Biochemist: The target is the nucleotide modification associated domain-containing protein.

Target sequence: MKINDAMKTYRLPNSTTPEDLECRWGKLLTFGDRVVIAGYFFNGPNKPCYFGAVYEFLGDDHTCEGTIGLRAASGVEFEDDGHAIAWAMQQ

Starting binder: GPPPGYRYSLEELRKVAEEAVAERRKKQPGIELEAETTRESEDVVVVTLKARNKKSGKRKAHPFRFLVDDPQVVSDIRKVIKGYTYYMEAQ

Predicted starting complex, target first:
Amino acid sequence: MKINDAMKTYRLPNSTTPEDLECRWGKLLTFGDRVVIAGYFFNGPNKPCYFGAVYEFLGDDHTCEGTIGLRAASGVEFEDDGHAIAWAMQQ
Amino acid sequence: GPPPGYRYSLEELRKVAEEAVAERRKKQPGIELEAETTRESEDVVVVTLKARNKKSGKRKAHPFRFLVDDPQVVSDIRKVIKGYTYYMEAQ
């Protein structure tokens, strides 16, 4: 999914901090030098409703106050949060 | 969920991880999976997942950190173990 489309559709910030992102999206997963989320987005009855998103640190501060930028996001294509997380981990 | 301010013990979280690993072994027998659950600090437990994809032979390990007073910590440990196992299937 294109980054601009993901930002509009999911209301994902282009740049933020892990602390701020966690307030909006709940539990974040640090995976290597990435920050991973799985999100829910209603896509209709009996349809996949989960997406994954990946942020990366933009500077040397990798704490919860460091700046992260949106690197990738999926479509609403996963049946559960586990598959969304797995997709995000591969990016 | 837990009462406000509840703090999970190391043994409680180790049991959550062990049960989640046992479930994944049944559902995804193509992945060898182990969890090592340790205390990093008063507030932080680490669940280190070690896995091998039997088909590819690839091995990986990753430490995932969790806060003991997070109301979502049990569901988050389960979610991470599920996601990591799907990730390893793709390796």
């Amino acid at each position: 999914m294109k980054i601009n489309d993901a930002m509009k559709t999911y209301r994902l910030p282009n740049s933020t901090t892990p602390e701020d992102l966690e307030c909006r999206w709940g539990k974040l997963l640090t995976f290597g030098d990435r920050v991973v989320i799985a999100g829910y987005f209603f896509n209709g009855p009996n349809k996949p409703c989960y997406f994954g998103a990946v942020y990366e640190f933009l500077g040397d501060d990798h704490t919860c106050e460091g700046t992260i930028g949106l690197r990738a996001a999926s479509g609403v294509e996963f049946e559960d949060d586990g598959h969304a997380i797995a997709w995000a981990m591969q990016q | 969920g837990p009462p406000p301010g509840y703090r999970y013990s190391l043994e409680e979280l180790r049991k959550v991880a062990e049960e989640a690993v046992a479930e994944r072994r049944k559902k995804q027998p193509g992945i060898e999976l182990e969890a090592e659950t340790t205390r990093e600090s008063e507030d932080v437990v680490v669940v280190t997942l070690k896995a091998r994809n039997k088909k590819s032979g690839k091995r990986k390990a990753h430490p995932f950190r969790f806060l003991v007073d997070d109301p979502q910590v049990v569901s988050d440990i389960r979610k991470v173990i599920k996601g990591y196992t799907y990730y390893m299937e793709a390796q």

Structural biologist: All structures and outcomes here are computed predictions, with no confirmation by experiment.

Biochemist: The first mutation is His62Glu, in the binder's third strand, where histidine rests against target Phe31. Summarise the consequence for binding.

Structural biologist: Enhanced predicted binding, making this variant the incumbent, the design to beat. Glutamate keeps the Phe31 contact and hydrogen-bonds to the backbone of target Gly32, though that bond need not be the cause.

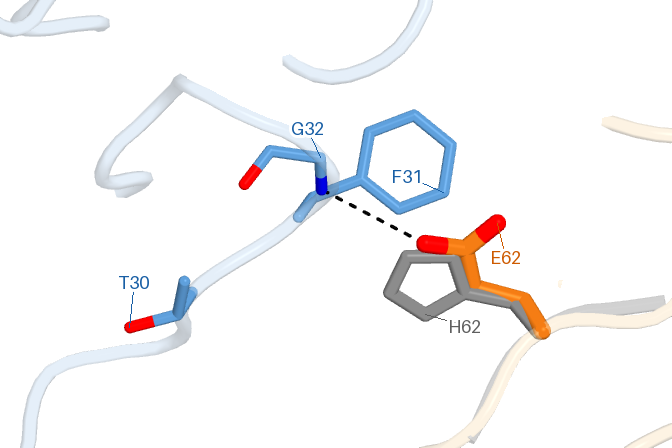
His62Glu, with the old side chain in gray, the new one in orange, and target Thr30, Phe31 and Gly32 in blue. In every panel, a dashed line is a polar contact in that particular model; a bond that most other predictions lack is treated as absent in the text.

Biochemist: Tyr86, in the binder's second helix, lies against target Gly82 and His83. Does Tyr86Phe weaken or strengthen the grip?

Structural biologist: It weakens the predicted grip greatly, so tyrosine stays. No reliable pose emerges. Only the hydroxyl is removed, which suggests that this polar group matters near target His83.

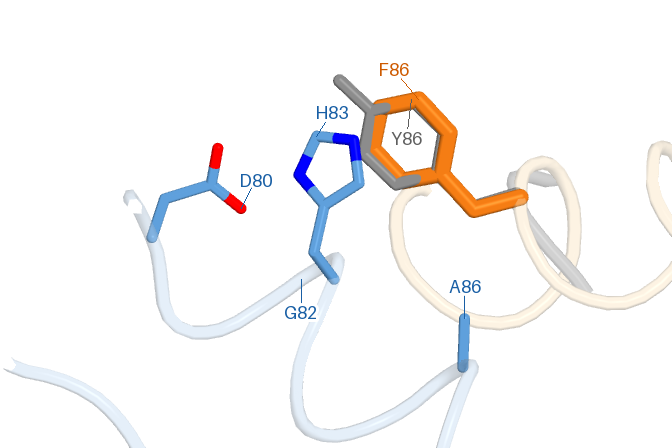
Tyr86Phe beside target Asp80, Gly82, His83 and Ala86.

Biochemist: Binder Glu62 meets target Phe31 and Gly32, while Lys82, in the binder's second helix, salt-bridges target Asp81 and touches Gly82. Should Glu62Phe with Lys82Gly be avoided?

Structural biologist: Yes, predicted binding drops sharply, and the complex cannot be placed with confidence. Lost polar contacts or a helix loosened by glycine could be responsible, but the two mutations' effects cannot be separated.

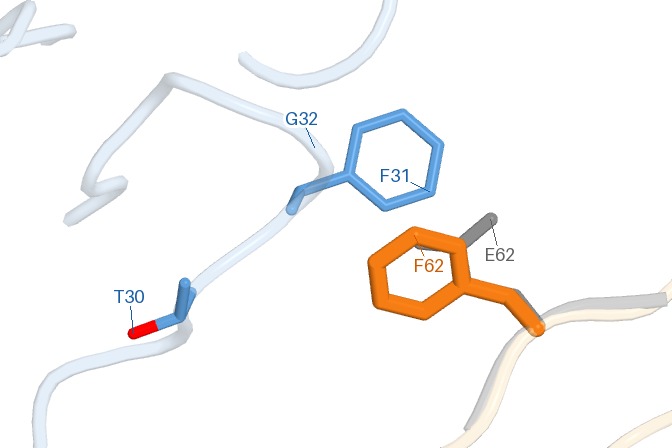
Glu62Phe beside target Thr30, Phe31 and Gly32.

Biochemist: Tyr84Arg replaces a ring on that helix that touches target Phe31 and Met89. What is the effect on binding?

Structural biologist: Greatly reduced predicted binding, so Tyr84 remains. The pose is uncertain, but a charged group probably suits this hydrophobic patch poorly.

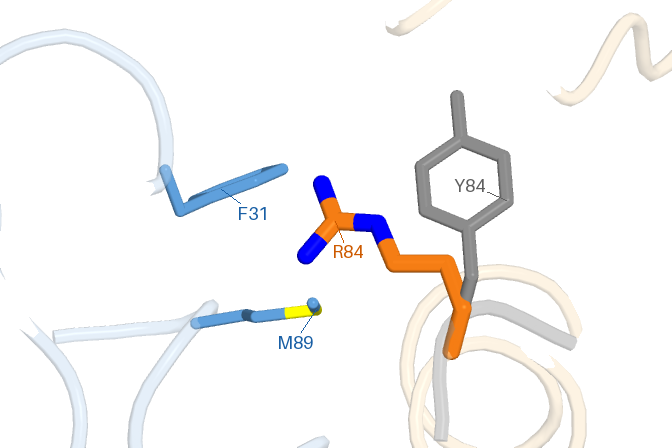
Tyr84Arg, laid onto the earlier design's pose, with target Phe31 and Met89.

Biochemist: Binder Arg65, in the third strand, only grazes target Lys27. Does Arg65Leu loosen or tighten the hold?

Structural biologist: It loosens the modelled hold considerably, and arginine is retained. There is no dependable pose, and so slight an original contact does not explain the loss.

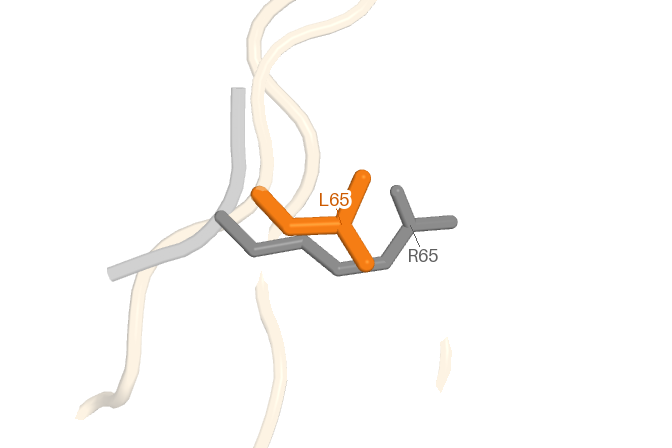
Arg65Leu, with no target residue close enough to be drawn.

Biochemist: Lys79, in the binder's second helix, leans on target Asp81 and Ile85. Should Lys79Ala be avoided?

Structural biologist: No, it greatly boosts predicted binding and gives the new incumbent. Alanine touches target Lys27, binder Ser75 gains a hydrogen bond to that lysine, and binder Lys82 gains a salt bridge to target Asp80. Removing a long, positive side chain near Lys27 may let the helix settle better.

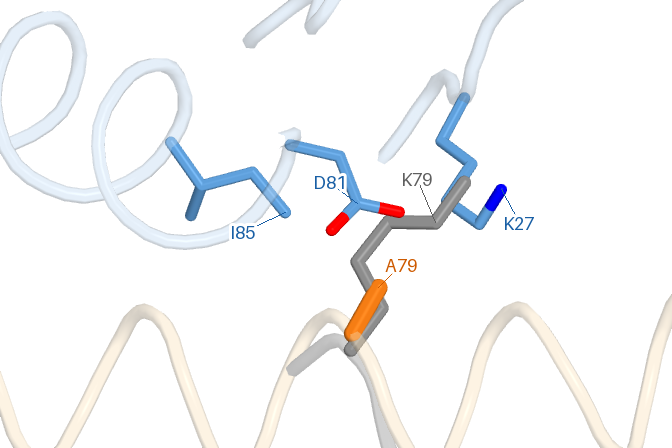
Lys79Ala among target Lys27, Asp81 and Ile85.

Biochemist: Glu62His restores the original residue where glutamate contacts target Phe31 and the Gly32 backbone. Sum up the result.

Structural biologist: Much weaker computed binding, so glutamate stays. Histidine makes both contacts here, so the backbone bond does not explain glutamate's advantage. Binder Ser75 loses its bond to target Lys27, which may reflect a wider shift.

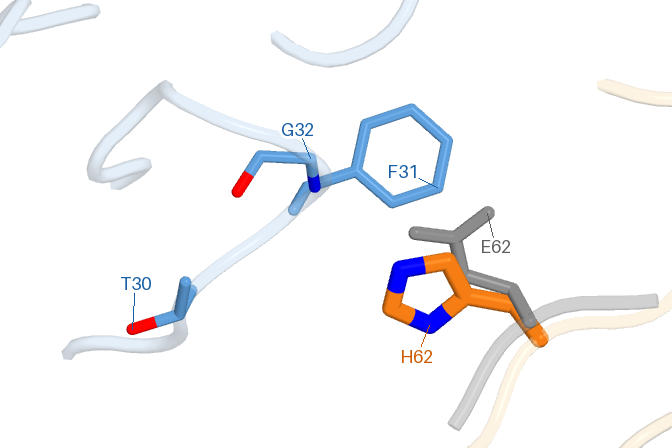
Glu62His beside target Thr30, Phe31 and Gly32.

Biochemist: Binder Ala79 sits against target Lys27. Does Ala79Ile weaken or strengthen binding?

Structural biologist: It weakens it markedly in the prediction, and the incumbent stands. Isoleucine touches target Asp81 instead, and the bond from binder Ser75 to target Lys27 disappears. Branching so near the backbone may fit badly here.

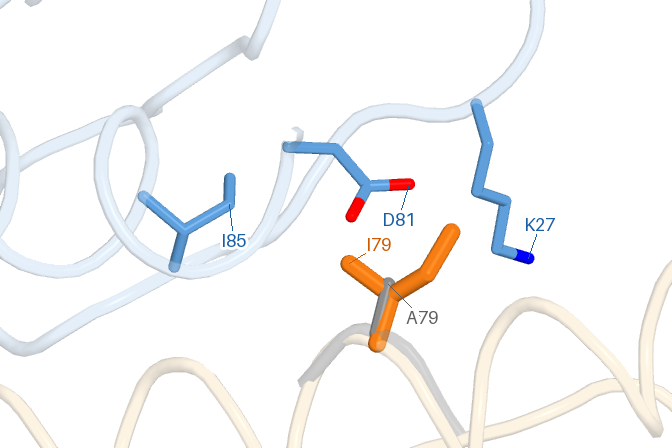
Ala79Ile among target Lys27, Asp81 and Ile85.

Biochemist: Tyr87, on the same binder helix, spans target Phe31, Ala86, Met89 and Gln90. Is Tyr87His one to avoid?

Structural biologist: Yes, expected binding falls steeply. Histidine keeps those contacts except Gln90, while binder Ser75 and Ala79 lose their interactions with target Lys27. The smaller, more polar ring probably covers this patch less well.

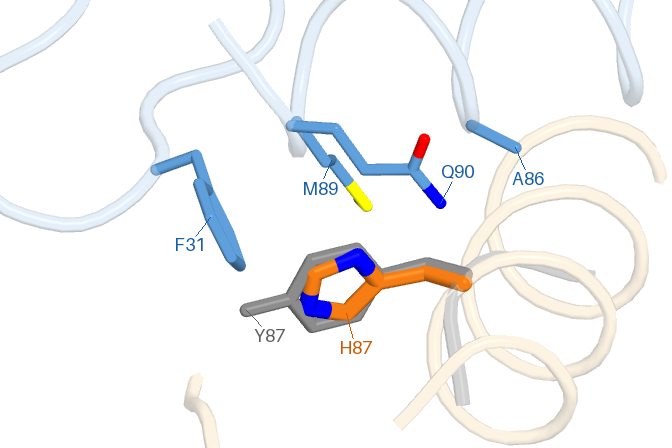
Tyr87His against target Phe31, Ala86, Met89 and Gln90.

Biochemist: Ala79Leu and Ala90Leu come together on that helix, where Ala79 touches target Lys27 and Ala90 scarcely reaches target Gln90. Summarise their effect.

Structural biologist: Enhanced predicted binding, and both join the incumbent. Leu79 nestles against target Leu29, Asp81 and Ile85, and Leu90 against Gln90. Binder Glu62 loses its bond to target Gly32, binder Phe64 its contact with target Leu29, and binder Lys82 its bridge to target Asp80. Binder Asp70 also nears the like-charged target Glu22. Added packing plausibly outweighs these costs, though neither leucine can be credited alone.

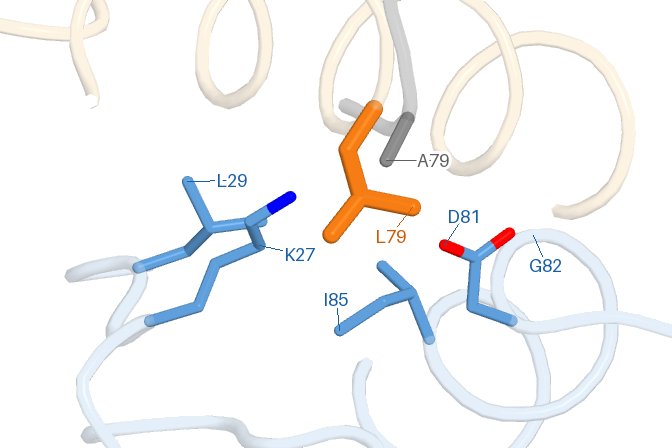
Ala79Leu among target Lys27, Leu29, Asp81, Gly82 and Ile85.

Biochemist: Tyr86Arg replaces the ring lying on target Gly82 and His83. Is the grip weaker or stronger?

Structural biologist: Far weaker, as modelled, so tyrosine is kept. Arginine touches and hydrogen-bonds to His83 but leaves Gly82, and binder Asp76 approaches target Glu22, another acid. Since phenylalanine also fares badly, the site seems to prefer ring and hydroxyl together.

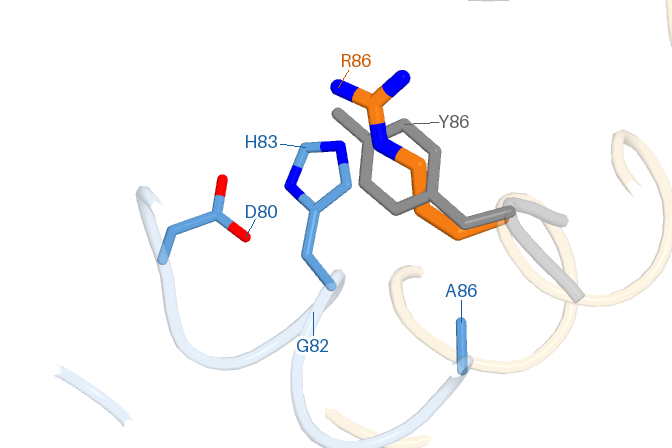
Tyr86Arg beside target Asp80, Gly82, His83 and Ala86.

Biochemist: Binder Lys82 pairs with target Asp81 and rests on target Gly82. Should Lys82His be avoided?

Structural biologist: Yes, predicted binding drops. Histidine still touches Gly82, but the salt bridge goes, as does binder Tyr86's contact with that glycine. A shorter, mostly neutral side chain is probably a poorer partner for aspartate.

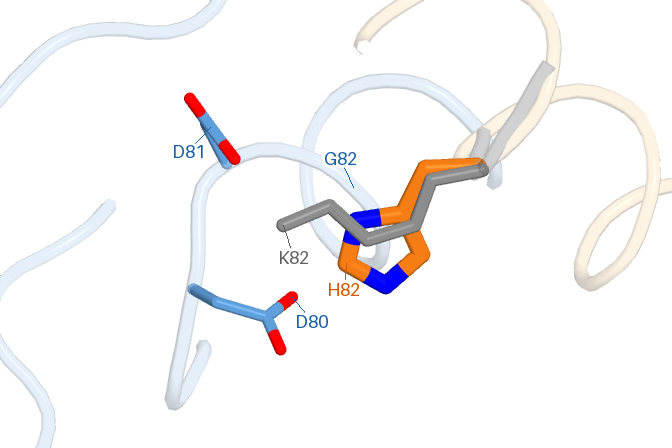
Lys82His beside target Asp80, Asp81 and Gly82.

Biochemist: Phe66Tyr alters a third-strand binder residue that just brushes target Leu29. What follows for binding?

Structural biologist: Reduced computed binding, leaving the incumbent in place. Tyrosine makes no consistent target contact. Its hydroxyl might disturb the binder's own packing, but the contacts do not settle the reason.

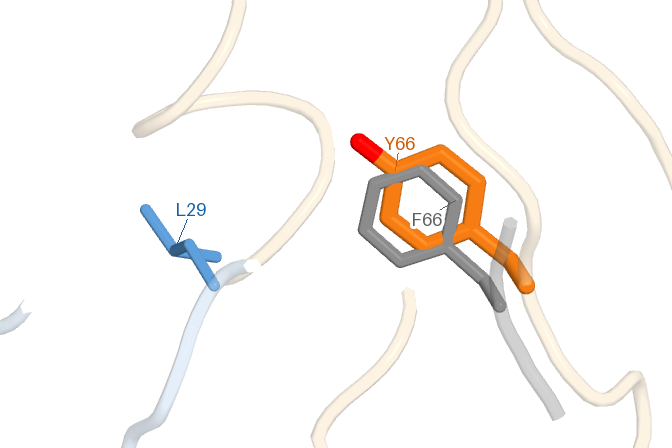
Phe66Tyr near target Leu29.

Biochemist: Binder Leu79 fits against target Leu29, Asp81 and Ile85. Does Leu79Tyr loosen or tighten the hold?

Structural biologist: It loosens the predicted hold greatly, so leucine stays. Tyrosine trades Leu29 for target Lys27. Binder Lys82 regains its bridge to target Asp80, but binder Tyr84 loses target Met89. The bulky ring may push the helix out of position.

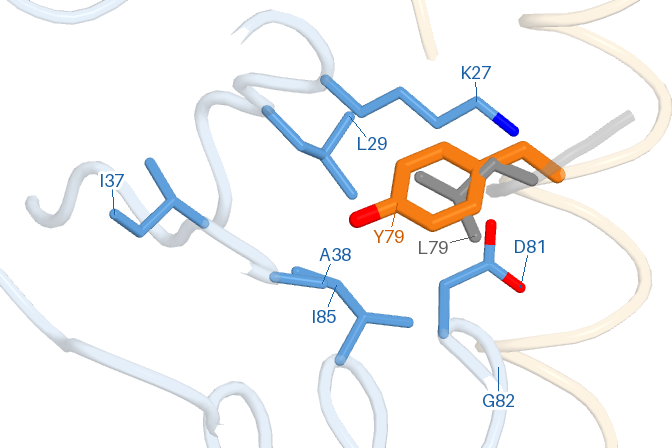
Leu79Tyr among target residues including Lys27, Leu29, Asp81 and Ile85.

Biochemist: Gly83, in the binder's second helix, lightly touches target Gly82, Ile85, Ala86 and Met89. Should Gly83Tyr be avoided?

Structural biologist: Yes, modelled binding drops heavily, with no trustworthy pose. Glycine probably lets the binder and target helices approach closely, leaving no room for a ring.

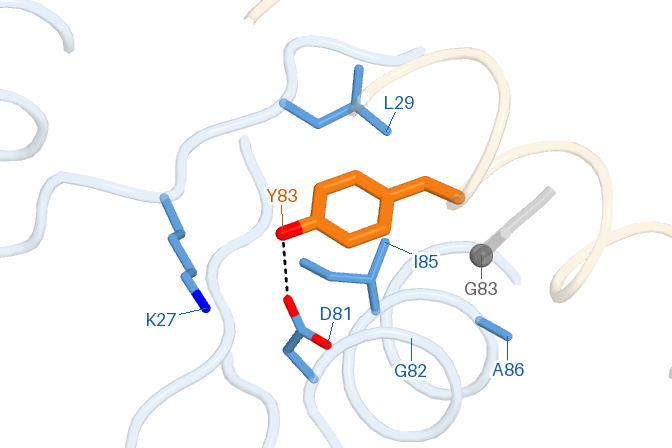
Gly83Tyr among target residues including Gly82, Ile85 and Ala86.

Biochemist: Asp76Lys reverses a charge on that binder helix, where aspartate lies against target Lys27. Summarise the consequence.

Structural biologist: Enhanced predicted binding, and this variant becomes the incumbent. Lysine salt-bridges target Glu22 and lies along Lys27 and Leu29, while binder Gln72 gains a hydrogen bond to the target's Lys27 backbone. Both the complementary charge and the longer reach probably help.

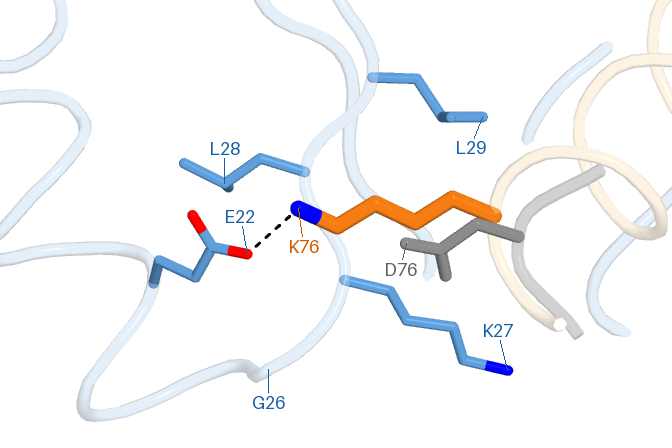
Asp76Lys beside target Glu22, Gly26, Lys27, Leu28 and Leu29.

Biochemist: Lys76Gln replaces that lysine, with its contacts to target Glu22, Lys27 and Leu29. Does it weaken or strengthen the grip?

Structural biologist: It weakens the expected grip, so lysine is retained. Glutamine only skims target Gly26 through Leu29, and both the salt bridge and binder Gln72's backbone bond vanish. That supports a role for the positive charge.

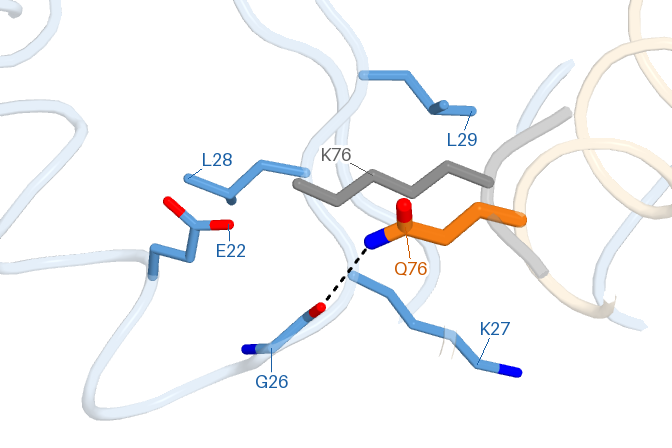
Lys76Gln beside target Glu22, Gly26, Lys27, Leu28 and Leu29.

Biochemist: Binder Phe64, in the third strand, presses on target Phe31 and Met89. Should Phe64Ile be avoided?

Structural biologist: Not necessarily; it is predicted to be about neutral, though the incumbent keeps phenylalanine. Isoleucine merely grazes target Thr30. However, binder Glu62 recovers its bond to target Gly32 and binder Ser75 touches target Lys27, which may compensate.

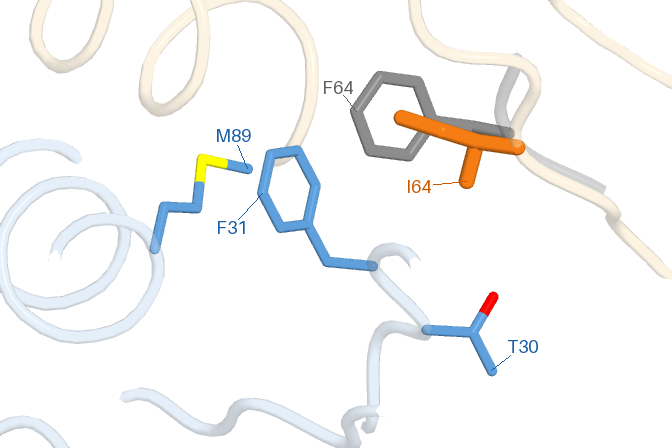
Phe64Ile near target Thr30, Phe31 and Met89.

Biochemist: Which design is best overall?

Structural biologist: The one carrying His62Glu, Asp76Lys, Lys79Leu and Ala90Leu. It is predicted to bind far better than the starting binder, with a confidently modelled interface.

Final sequence: GPPPGYRYSLEELRKVAEEAVAERRKKQPGIELEAETTRESEDVVVVTLKARNKKSGKRKAEPFRFLVDDPQVVSKIRLVIKGYTYYMELQ

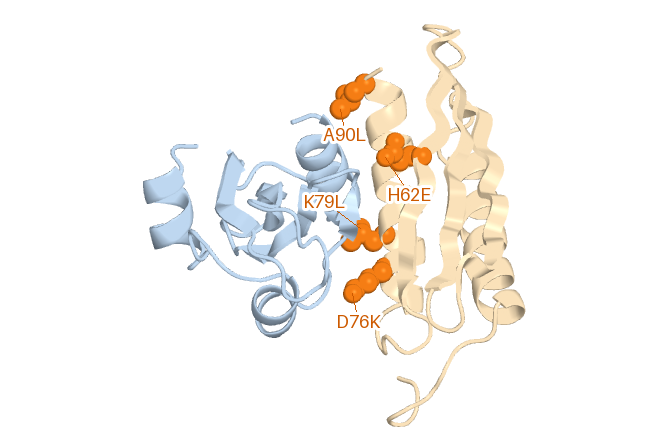
The whole final complex, with the target in pale blue, the binder in pale orange and the side chains that differ from the start as orange spheres.

Biochemist: What does this target want from a binder?

Structural biologist: The predictions favor an interface carried by the binder's second helix, with hydrophobic packing flanked by complementary charges. Binder Tyr84 and Tyr87 cover target Phe31 and Met89, while binder Tyr86, hydroxyl included, suits target Gly82 and His83. Lysines at binder positions 76 and 82 pair with target Glu22 and Asp81, respectively.

Shape appears decisive at binder position 79. Alanine does well, as does leucine when accompanied by Leu90; Leu79 then joins binder Val80 against target Leu29. In the binder's third strand, the predictions prefer Glu62, Arg65 and Phe66, for reasons the contacts leave unclear, and accept phenylalanine or isoleucine at 64.

They disfavor isoleucine or tyrosine at binder position 79, a bulky ring in place of Gly83, the tested replacements of the three interface tyrosines, and loss of positive charge at 76 or 82.